User: My target is a NADAR domain-containing protein from the Terrabacteria group, possibly a single domain of it. Where does my 90-residue minibinder sit?

Target: MTIYFYIAQENPYGCFSNFAYYGFELDGKWWSTSEHYYQTQKFITTEPDWALRISRAKTPTEAAKMGRDRSHLLRSDWEEVKDAIMTKAVLKKFQTHKQLSDILLATGDELIVENSPVDYYWGCGRDGTGKNRLGEILMNVRAILLKDESKKQELK

Starting binder: QLFDELAEETIKYFPTLPKTTSLEEIAEIFPDIIGQHMAEVEGFTDKDVLDAIRRVIRKAKKSDDVNIWKLLIVAENEEKKVEKKIKKEQ

Backbone model:
């Protein structure tokens, strides 16, 4: 059975959204959401002052709006690194919160899909033909967490 | 159009909340949901936000769910705030 998520406030899978308020420590800083981390990284090398402002945005909505502001210079390698950056944030988010790791592991081996009607890269898009890269990252993080769980059982 | 589908997802969500959910809780949630939808639109404007809110209002008026009635109150207040913001910028 396919698992769909979209609105961050929905139970039980809304917490998979980058807009869900599950903070974590990464790169020596605390991040309110994975969205804040993702959008900040767009500018960390080219516009460090803008990146800092994004990291301090009050909401993930403001972080996203600032991250899509075309008057600011995007790092030249963004398309090459964006998946790795998202993976790093999502992994740390789920490692930080046991409640989240429990929910993700409970999905077993089911397909996970971001049911976004507009995002054809991270989500499935309106017609389900999108790349679903965020769903793929979540399933990869699930596999990593399952391996870590198995190692804990072996040691104790 | 695009905002109709986003409004449909919004309207599906609020009936899933407990019937005891307060207006204050809905007032905190609704702007975040609108913001999440708008974050996927490149270069979104206050007029886009206003259009999204109005589509939610239209769909909400068709429902008799108690949390949708609370949502309608909240959404109409948000509509007025955004309208005032747009007028100040003109």
């Amino acid at each position: 059975m396919t698992i769909y998520f979209y609105i961050a406030q929905e139970n039980p899978y809304g917490c998979f959204s980058n807009f869900a308020y599950y903070g974590f420590e990464l790169d020596g800083k605390w991040w309110s959401t994975s969205e804040h981390y993702y959008q900040t990284q767009k500018f960390i090398t080219t516009e460090p002052d803008w990146a800092l402002r994004i990291s301090r945005a009050k909401t993930p909505t403001e972080a996203a709006k600032m991250g899509r502001d075309r008057s600011h210079l995007l790092r030249s390698d963004w398309e090459e690194v964006k998946d790795a950056i998202m993976t790093k944030a999502v992994l740390k988010k789920f490692q930080t919160h046991k409640q989240l790791s429990d929910i993700l592991l409970a999905t077993g081996d089911e397909l996970i899909v971001e049911n976004s009607p507009v995002d054809y890269y991270w989500g499935c898009g309106r017609d389900g033909t999108g790349k679903n890269r965020l769903g793929e990252i979540l399933m990869n993080v699930r596999a990593i967490l399952l391996k870590d769980e198995s190692k804990k059982q072996e040691l104790k | 159009q695009l905002f109709d589908e986003l409004a449909e997802e919004t309207i599906k969500y609020f009936p899933t909340l407990p019937k005891t959910t307060s207006l204050e809780e809905i007032a905190e949630i609704f702007p975040d949901i609108i913001g999440q939808h708008m974050a996927e639109v490149e270069g979104f404007t206050d007029k886009d936000v206003l259009d999204a809110i109005r589509r939610v209002i239209r769909k909400a008026k068709k429902s008799d769910d108690v949390n949708i009635w609370k949502l309608l109150i909240v959404a109409e207040n948000e509509e007025k705030k955004v309208e005032k913001k747009i007028k100040k910028e003109q």

Expert: The site is mostly target loops, including Tyr6 to Glu10, Ser17, Phe19, Arg70 and Asn115 to Asp119, plus a helical stretch from Thr61 to Arg68. The binder faces it with its first two helices and a loop. All structures and binding effects here are computed, not measured, and may be mistaken.

User: What does Leu6Tyr + Gln36Glu do?

Expert: Binder Leu6 rests on target Pro117. Binder Gln36 touches target Phe19 and hydrogen-bonds to Ser17 and the backbone of Tyr6 and Ala8. The candidate underperforms the start in silico and has no reliable pose. Glutamate cannot donate hydrogen bonds as glutamine does, which may matter, though neither change is isolated.

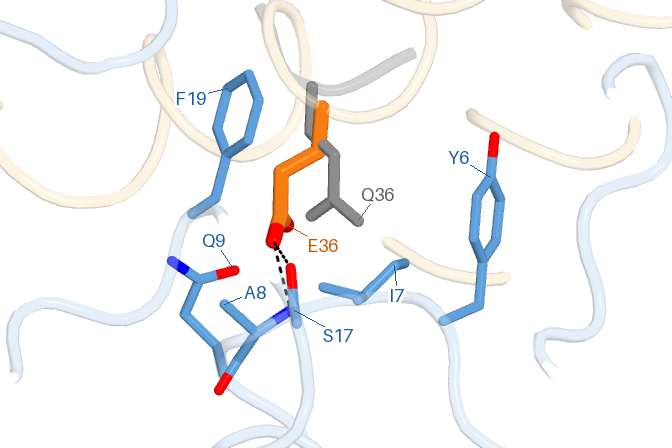
Gln36Glu near target Tyr6, Ala8, Ser17 and Phe19, with the old side chain gray, the new one orange and target residues blue. In every panel, a dashed line is a polar contact in that particular model; the discussion ignores those that don't recur across predictions.

User: And Leu6Lys + Glu9Gly?

Expert: In helix 1, Leu6 meets target Pro117 and Glu9 grazes target Ile7. This pair underperforms in silico. Its placement is uncertain, but lysine may suit the nonpolar proline poorly, and glycine may loosen the helix.

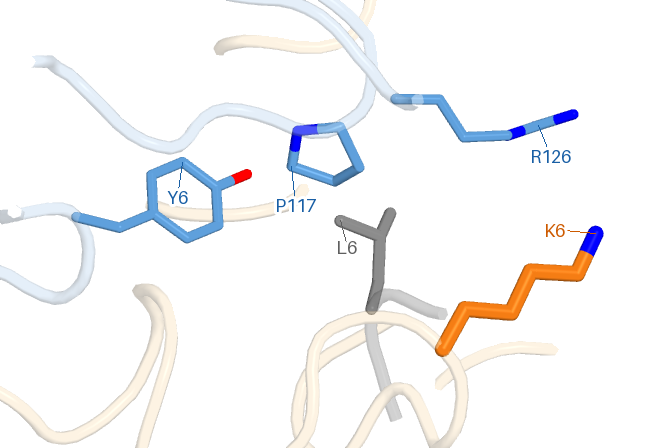
Leu6Lys, laid onto the earlier design's pose, near target Tyr6, Pro117 and Arg126.

User: What about Ala39Phe?

Expert: Ala39, in helix 2, lies against target Phe19. In silico, the change underperforms. No dependable pose emerges, so crowding by the larger ring is only a plausible explanation.

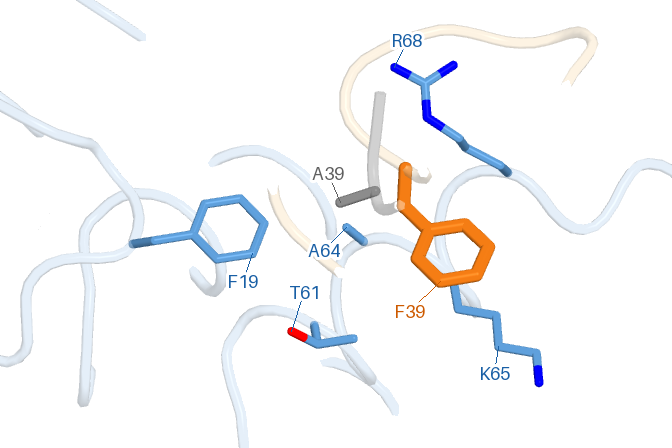
Ala39Phe near target Phe19, Thr61 and Lys65.

User: How does Glu5Asp + His37Met fare?

Expert: Binder Glu5 forms a salt bridge with target Arg126, and binder His37 hydrogen-bonds to target Tyr6. The candidate outperforms the start by a wide margin in silico and becomes the parent sequence for further changes. Asp5 keeps the bridge and touches target Pro117, while Met37 lies across target Tyr6 and Ile7. Helix 2 also gains backbone hydrogen bonds to target Thr61, though Gln36 loses its bond to target Ser17. Flexible, nonpolar methionine may fit this patch better, but either change could be responsible.

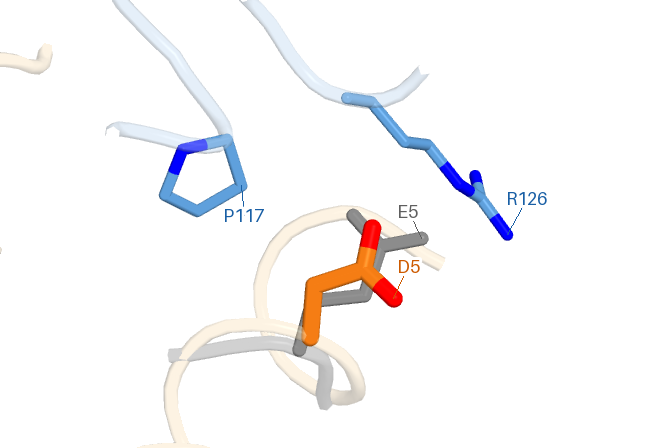
Glu5Asp beside target Pro117 and Arg126.

User: What happens with Asp32Arg + Ile33Pro?

Expert: In helix 2, Asp32 brushes target Gln9 and Ile33 sits on target Ile7. The pair badly underperforms the parent sequence in silico and cannot be placed with confidence. Proline probably disrupts the helix, although arginine may contribute.

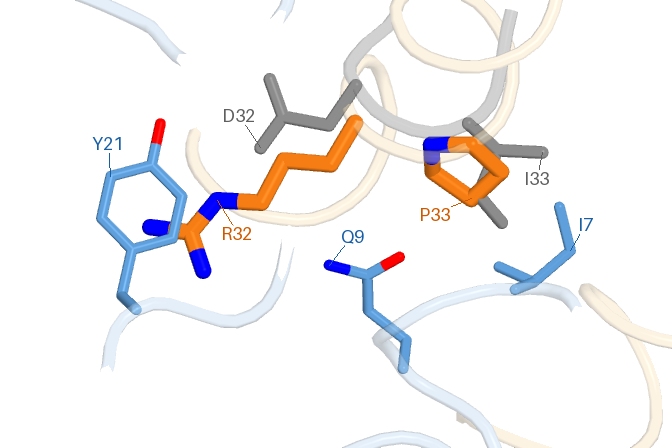
Asp32Arg + Ile33Pro near target Ile7, Gln9 and Tyr21.

User: And Glu9Arg?

Expert: Binder Glu9 now leans on target Tyr6. This change outperforms in silico and is kept. Arg9 retains that contact, reaches target Pro117 and hydrogen-bonds to the backbone of target Asn115. Binder Leu2 also gains target Pro117, while Asp5 loses packing. The benefit may come from arginine's long nonpolar stem, or from removing a negative charge near acidic target loops.

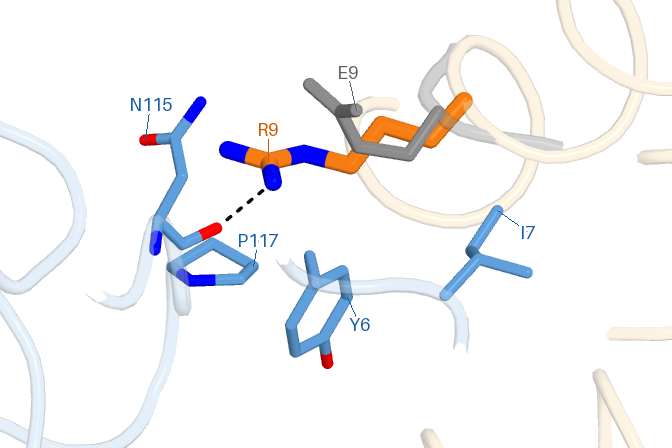
Glu9Arg among target Tyr6, Asn115 and Pro117.

User: What about Leu6Phe + Tyr13Phe?

Expert: In helix 1, Leu6 contacts target Pro117, and Tyr13 lies along target Gln9 and Glu10. In silico the candidate outperforms the parent sequence and replaces it. Phe6 adds target Val118 and Phe13 adds target Ile7, suggesting that broader nonpolar packing helps, though the credit cannot be divided.

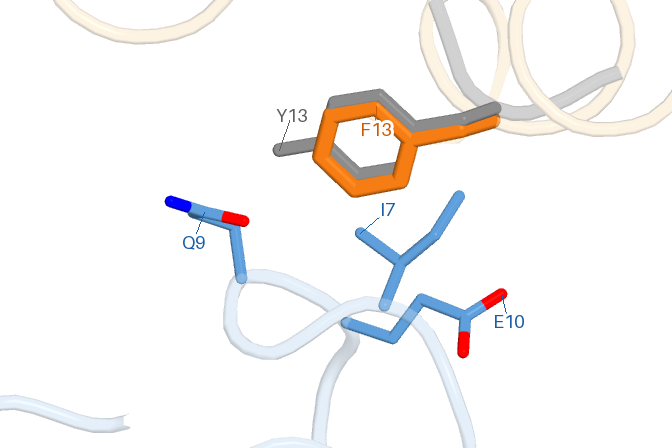
Tyr13Phe beside target Ile7, Gln9 and Glu10.

User: How about Asp32Gln + Ile33Val?

Expert: Binder Asp32 skims target Gln9 and Tyr21, and binder Ile33 touches target Ile7. Together the changes outperform in silico, so both carry forward. Gln32 hydrogen-bonds to target Gln9, and the smaller Val33 still reaches Ile7. The longer, neutral amide may be the better polar partner, but it is not tested alone.

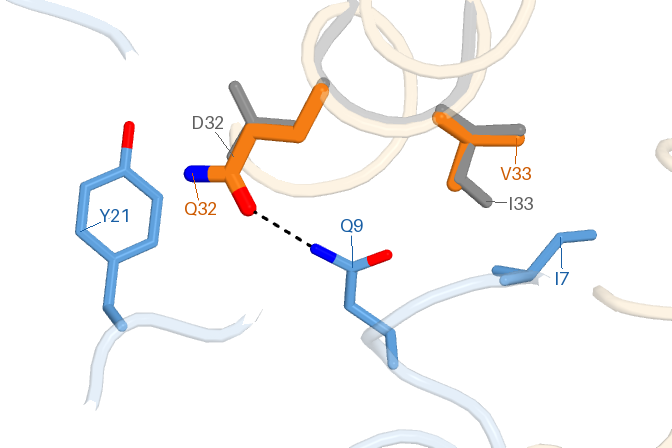
Asp32Gln + Ile33Val near target Ile7, Gln9 and Tyr21.

User: What does Phe13Asn + Glu42Leu do?

Expert: Binder Phe13 covers target Ile7, Gln9 and Glu10, while Glu42, in the binder's loop, forms a salt bridge with target Arg70. This candidate underperforms heavily in silico. Asn13 loses target Gln9, and Leu42 hardly reaches target Arg68 or Arg70. Giving up both the ring and the charge pair probably outweighs new hydrogen bonds between binder Thr16 and target Asn11.

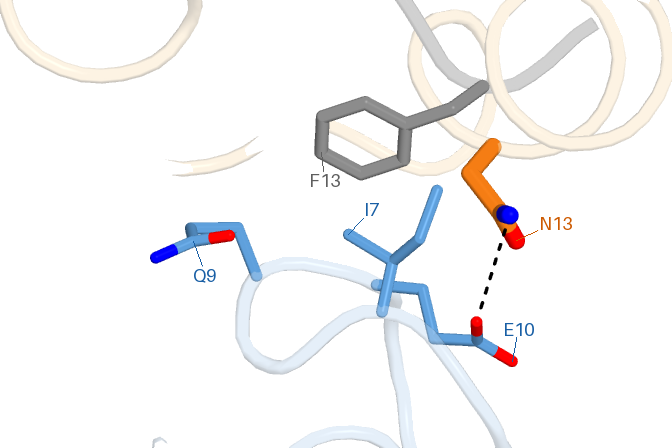
Phe13Asn beside target Ile7, Gln9 and Glu10.

User: And Arg9Val + Glu40Val?

Expert: Binder Arg9 contacts target Tyr6, Asn115 and Pro117. Glu40, in helix 2, hydrogen-bonds to target Tyr6 and Ser116 and touches Val118, close to the like-charged Asp119. In silico, the pair underperforms. Val9 meets target Tyr6, Ile7 and Pro117, but Val40 keeps only Val118. The hydrogen bonds lost may cost more than relieving the charge repulsion gains.

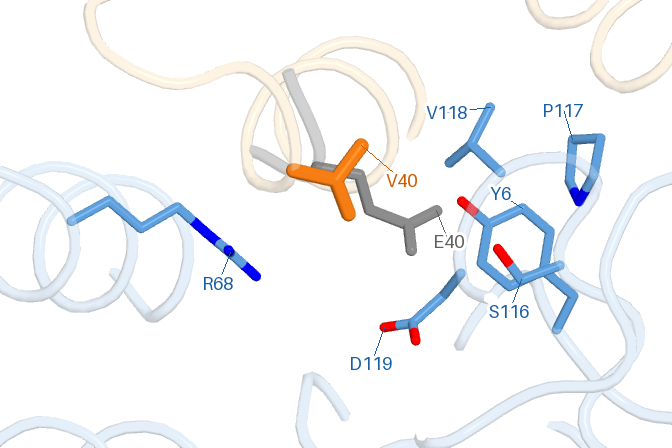
Glu40Val near target Tyr6, Ser116, Val118 and Asp119.

User: What about Arg9Pro + Glu40Leu?

Expert: The same binder residues are replaced, both spanning target Tyr6 and the loop around Pro117. The candidate greatly underperforms in silico. Pro9 only grazes target Ile7, Leu40 retains just target Val118, and binder Leu2 and Phe6 lose target Pro117. Proline may distort helix 1, compounding the missing hydrogen bonds.

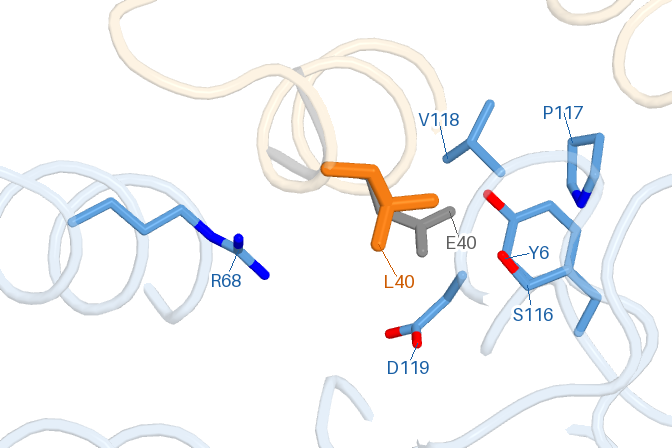
Glu40Leu near target Tyr6, Ser116 and Val118.

User: How does Pro31Val + Glu40Asp fare?

Expert: Binder Pro31 has no lasting target contact, while Glu40 bonds to target Tyr6 and Ser116. This pair underperforms in silico. Val31 stays off the target. Asp40 keeps those bonds and adds one from its backbone to target Arg68, but no longer packs against Tyr6. The shorter side chain may fit less snugly, though an effect of Val31 cannot be excluded.

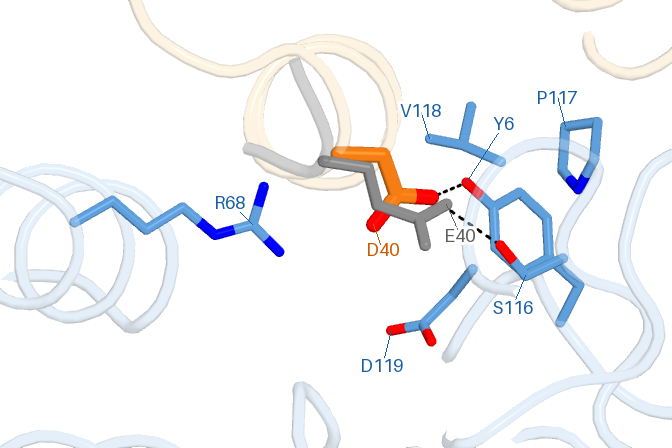
Glu40Asp near target Tyr6, Arg68 and Ser116.

User: And Asp5Leu + Phe44Trp?

Expert: Binder Asp5 now just brushes target Pro117, and Phe44, in the binder's loop, rests on target Lys65. The candidate roughly matches the parent sequence in silico and is not kept. Leu5 touches target Arg126, while Trp44 adds target Thr61 and a backbone hydrogen bond to Lys65. Packing lost at binder Leu2, Arg9 and Met37 may offset these gains.

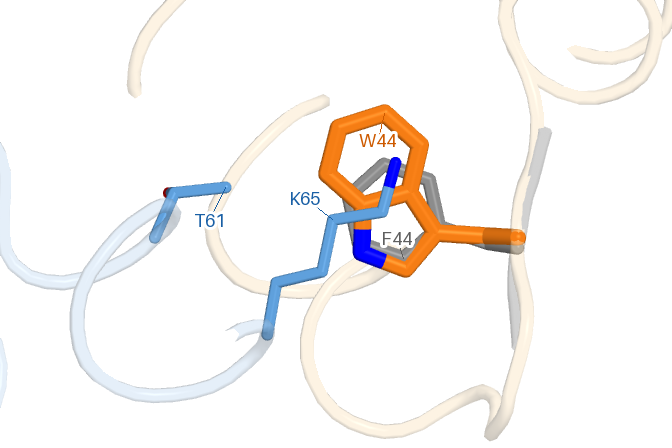
Phe44Trp beside target Thr61 and Lys65.

User: What happens with Arg9Trp + Phe13Tyr?

Expert: Binder Arg9 reaches target Tyr6, Asn115 and Pro117, and Phe13 covers target Ile7, Gln9 and Glu10. In silico, this underperforms by a large margin. Trp9 trades target Asn115 and Pro117 for Ile7 and Glu10. Tyr13 contacts only target Gln9, bonding to its backbone, and binder Phe6 loses target Pro117. The bulky tryptophan may displace its neighbors.

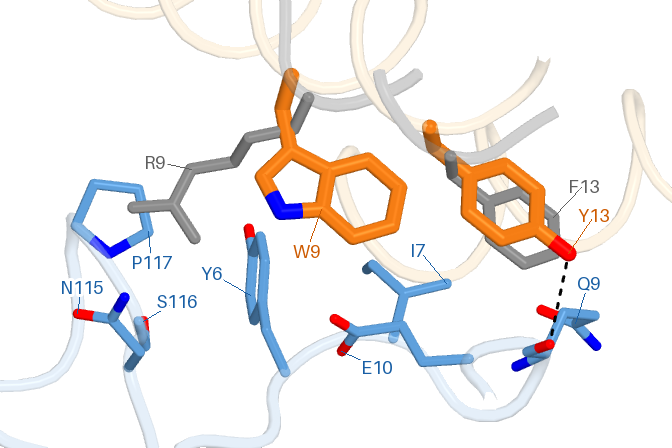
Arg9Trp + Phe13Tyr near target Tyr6, Ile7, Gln9, Glu10 and Pro117.

User: How about Glu40Asp + Phe44Val?

Expert: Binder Glu40 bonds to target Tyr6 and Ser116, and Phe44 leans on target Lys65. The parent sequence stays, as the candidate underperforms in silico. Here Asp40 loses those bonds, though its backbone bonds to target Arg68, and Val44 makes no consistent contact. Both side chains may be too short.

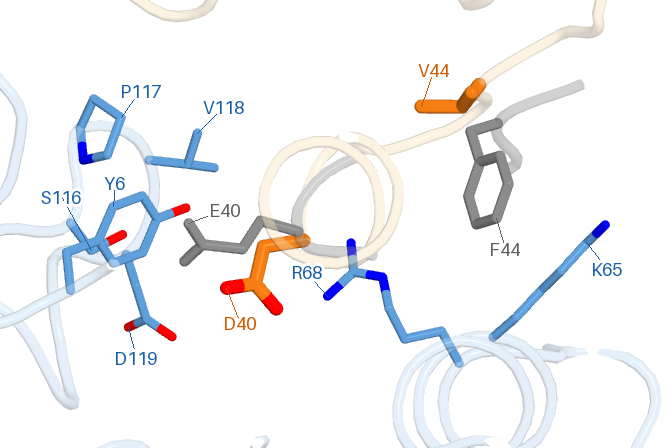
Glu40Asp + Phe44Val near target Tyr6, Lys65, Arg68 and Ser116.

User: What does Leu2Glu + Arg9Leu do?

Expert: Binder Leu2 touches target Pro117 and Val118, while Arg9 contacts target Tyr6, Asn115 and Pro117. The result is about level in silico, leaving the parent sequence in place. Glu2 keeps target Val118, Leu9 keeps target Tyr6 and Pro117, and binder Asp5 gains packing. This suggests that packing at position 9 can suffice without arginine's hydrogen bond.

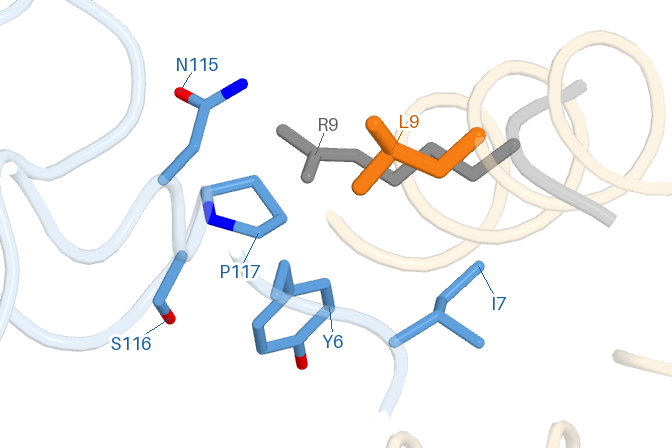
Arg9Leu among target Tyr6, Asn115 and Pro117.

User: And Leu2Gln + Phe13Thr?

Expert: Binder Leu2 sits on target Pro117 and Val118, and Phe13 on target Ile7, Gln9 and Glu10. The candidate underperforms in silico. Gln2 makes only glancing contact, while Thr13 keeps the same partners with a smaller side chain. Reduced nonpolar surface at either position could explain it.

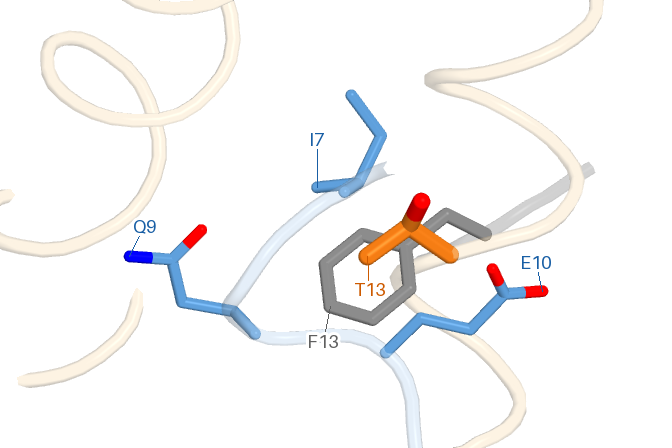
Phe13Thr beside target Ile7, Gln9 and Glu10.

User: Which candidate is best overall?

Expert: The one carrying Glu5Asp + Leu6Phe + Glu9Arg + Tyr13Phe + Asp32Gln + Ile33Val + His37Met. It far outperforms the start in silico, with a confidently predicted interface.

Its sequence: QLFDDFAERTIKFFPTLPKTTSLEEIAEIFPQVIGQMMAEVEGFTDKDVLDAIRRVIRKAKKSDDVNIWKLLIVAENEEKKVEKKIKKEQ

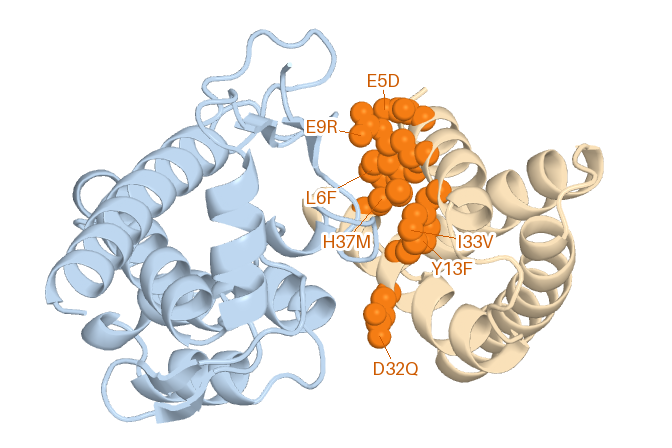
The whole final complex, with the target pale blue, the binder pale orange and side chains that differ from the start as orange spheres.

User: What does this target want from a binder?

Expert: On helix 1, the predictions favor nonpolar packing: Leu2 and Phe6 against target Pro117 and Val118, and Phe13 over target Ile7, Gln9 and Glu10. Binder position 9 does best spanning target Tyr6 and Pro117, with arginine or possibly leucine.

On helix 2, they favor nonpolar Val33 and Met37 at the target's Tyr6 and Ile7 patch, and a small Ala39 at target Phe19. Polar side chains supply the hydrogen bonds: Gln32 to target Gln9, Gln36 to target Ser17 and the Tyr6 and Ala8 backbone, and Glu40 to target Tyr6 and Ser116. In the binder's loop, Glu42 pairs with target Arg70, and an aromatic residue at 44 covers target Lys65.

The predictions disfavor proline at binder positions 9 and 33, bulky rings at 9 and 39, small polar residues at 13, and shorter or nonpolar replacements for Glu40. Most of these preferences come from paired changes, so they remain inferences about each position.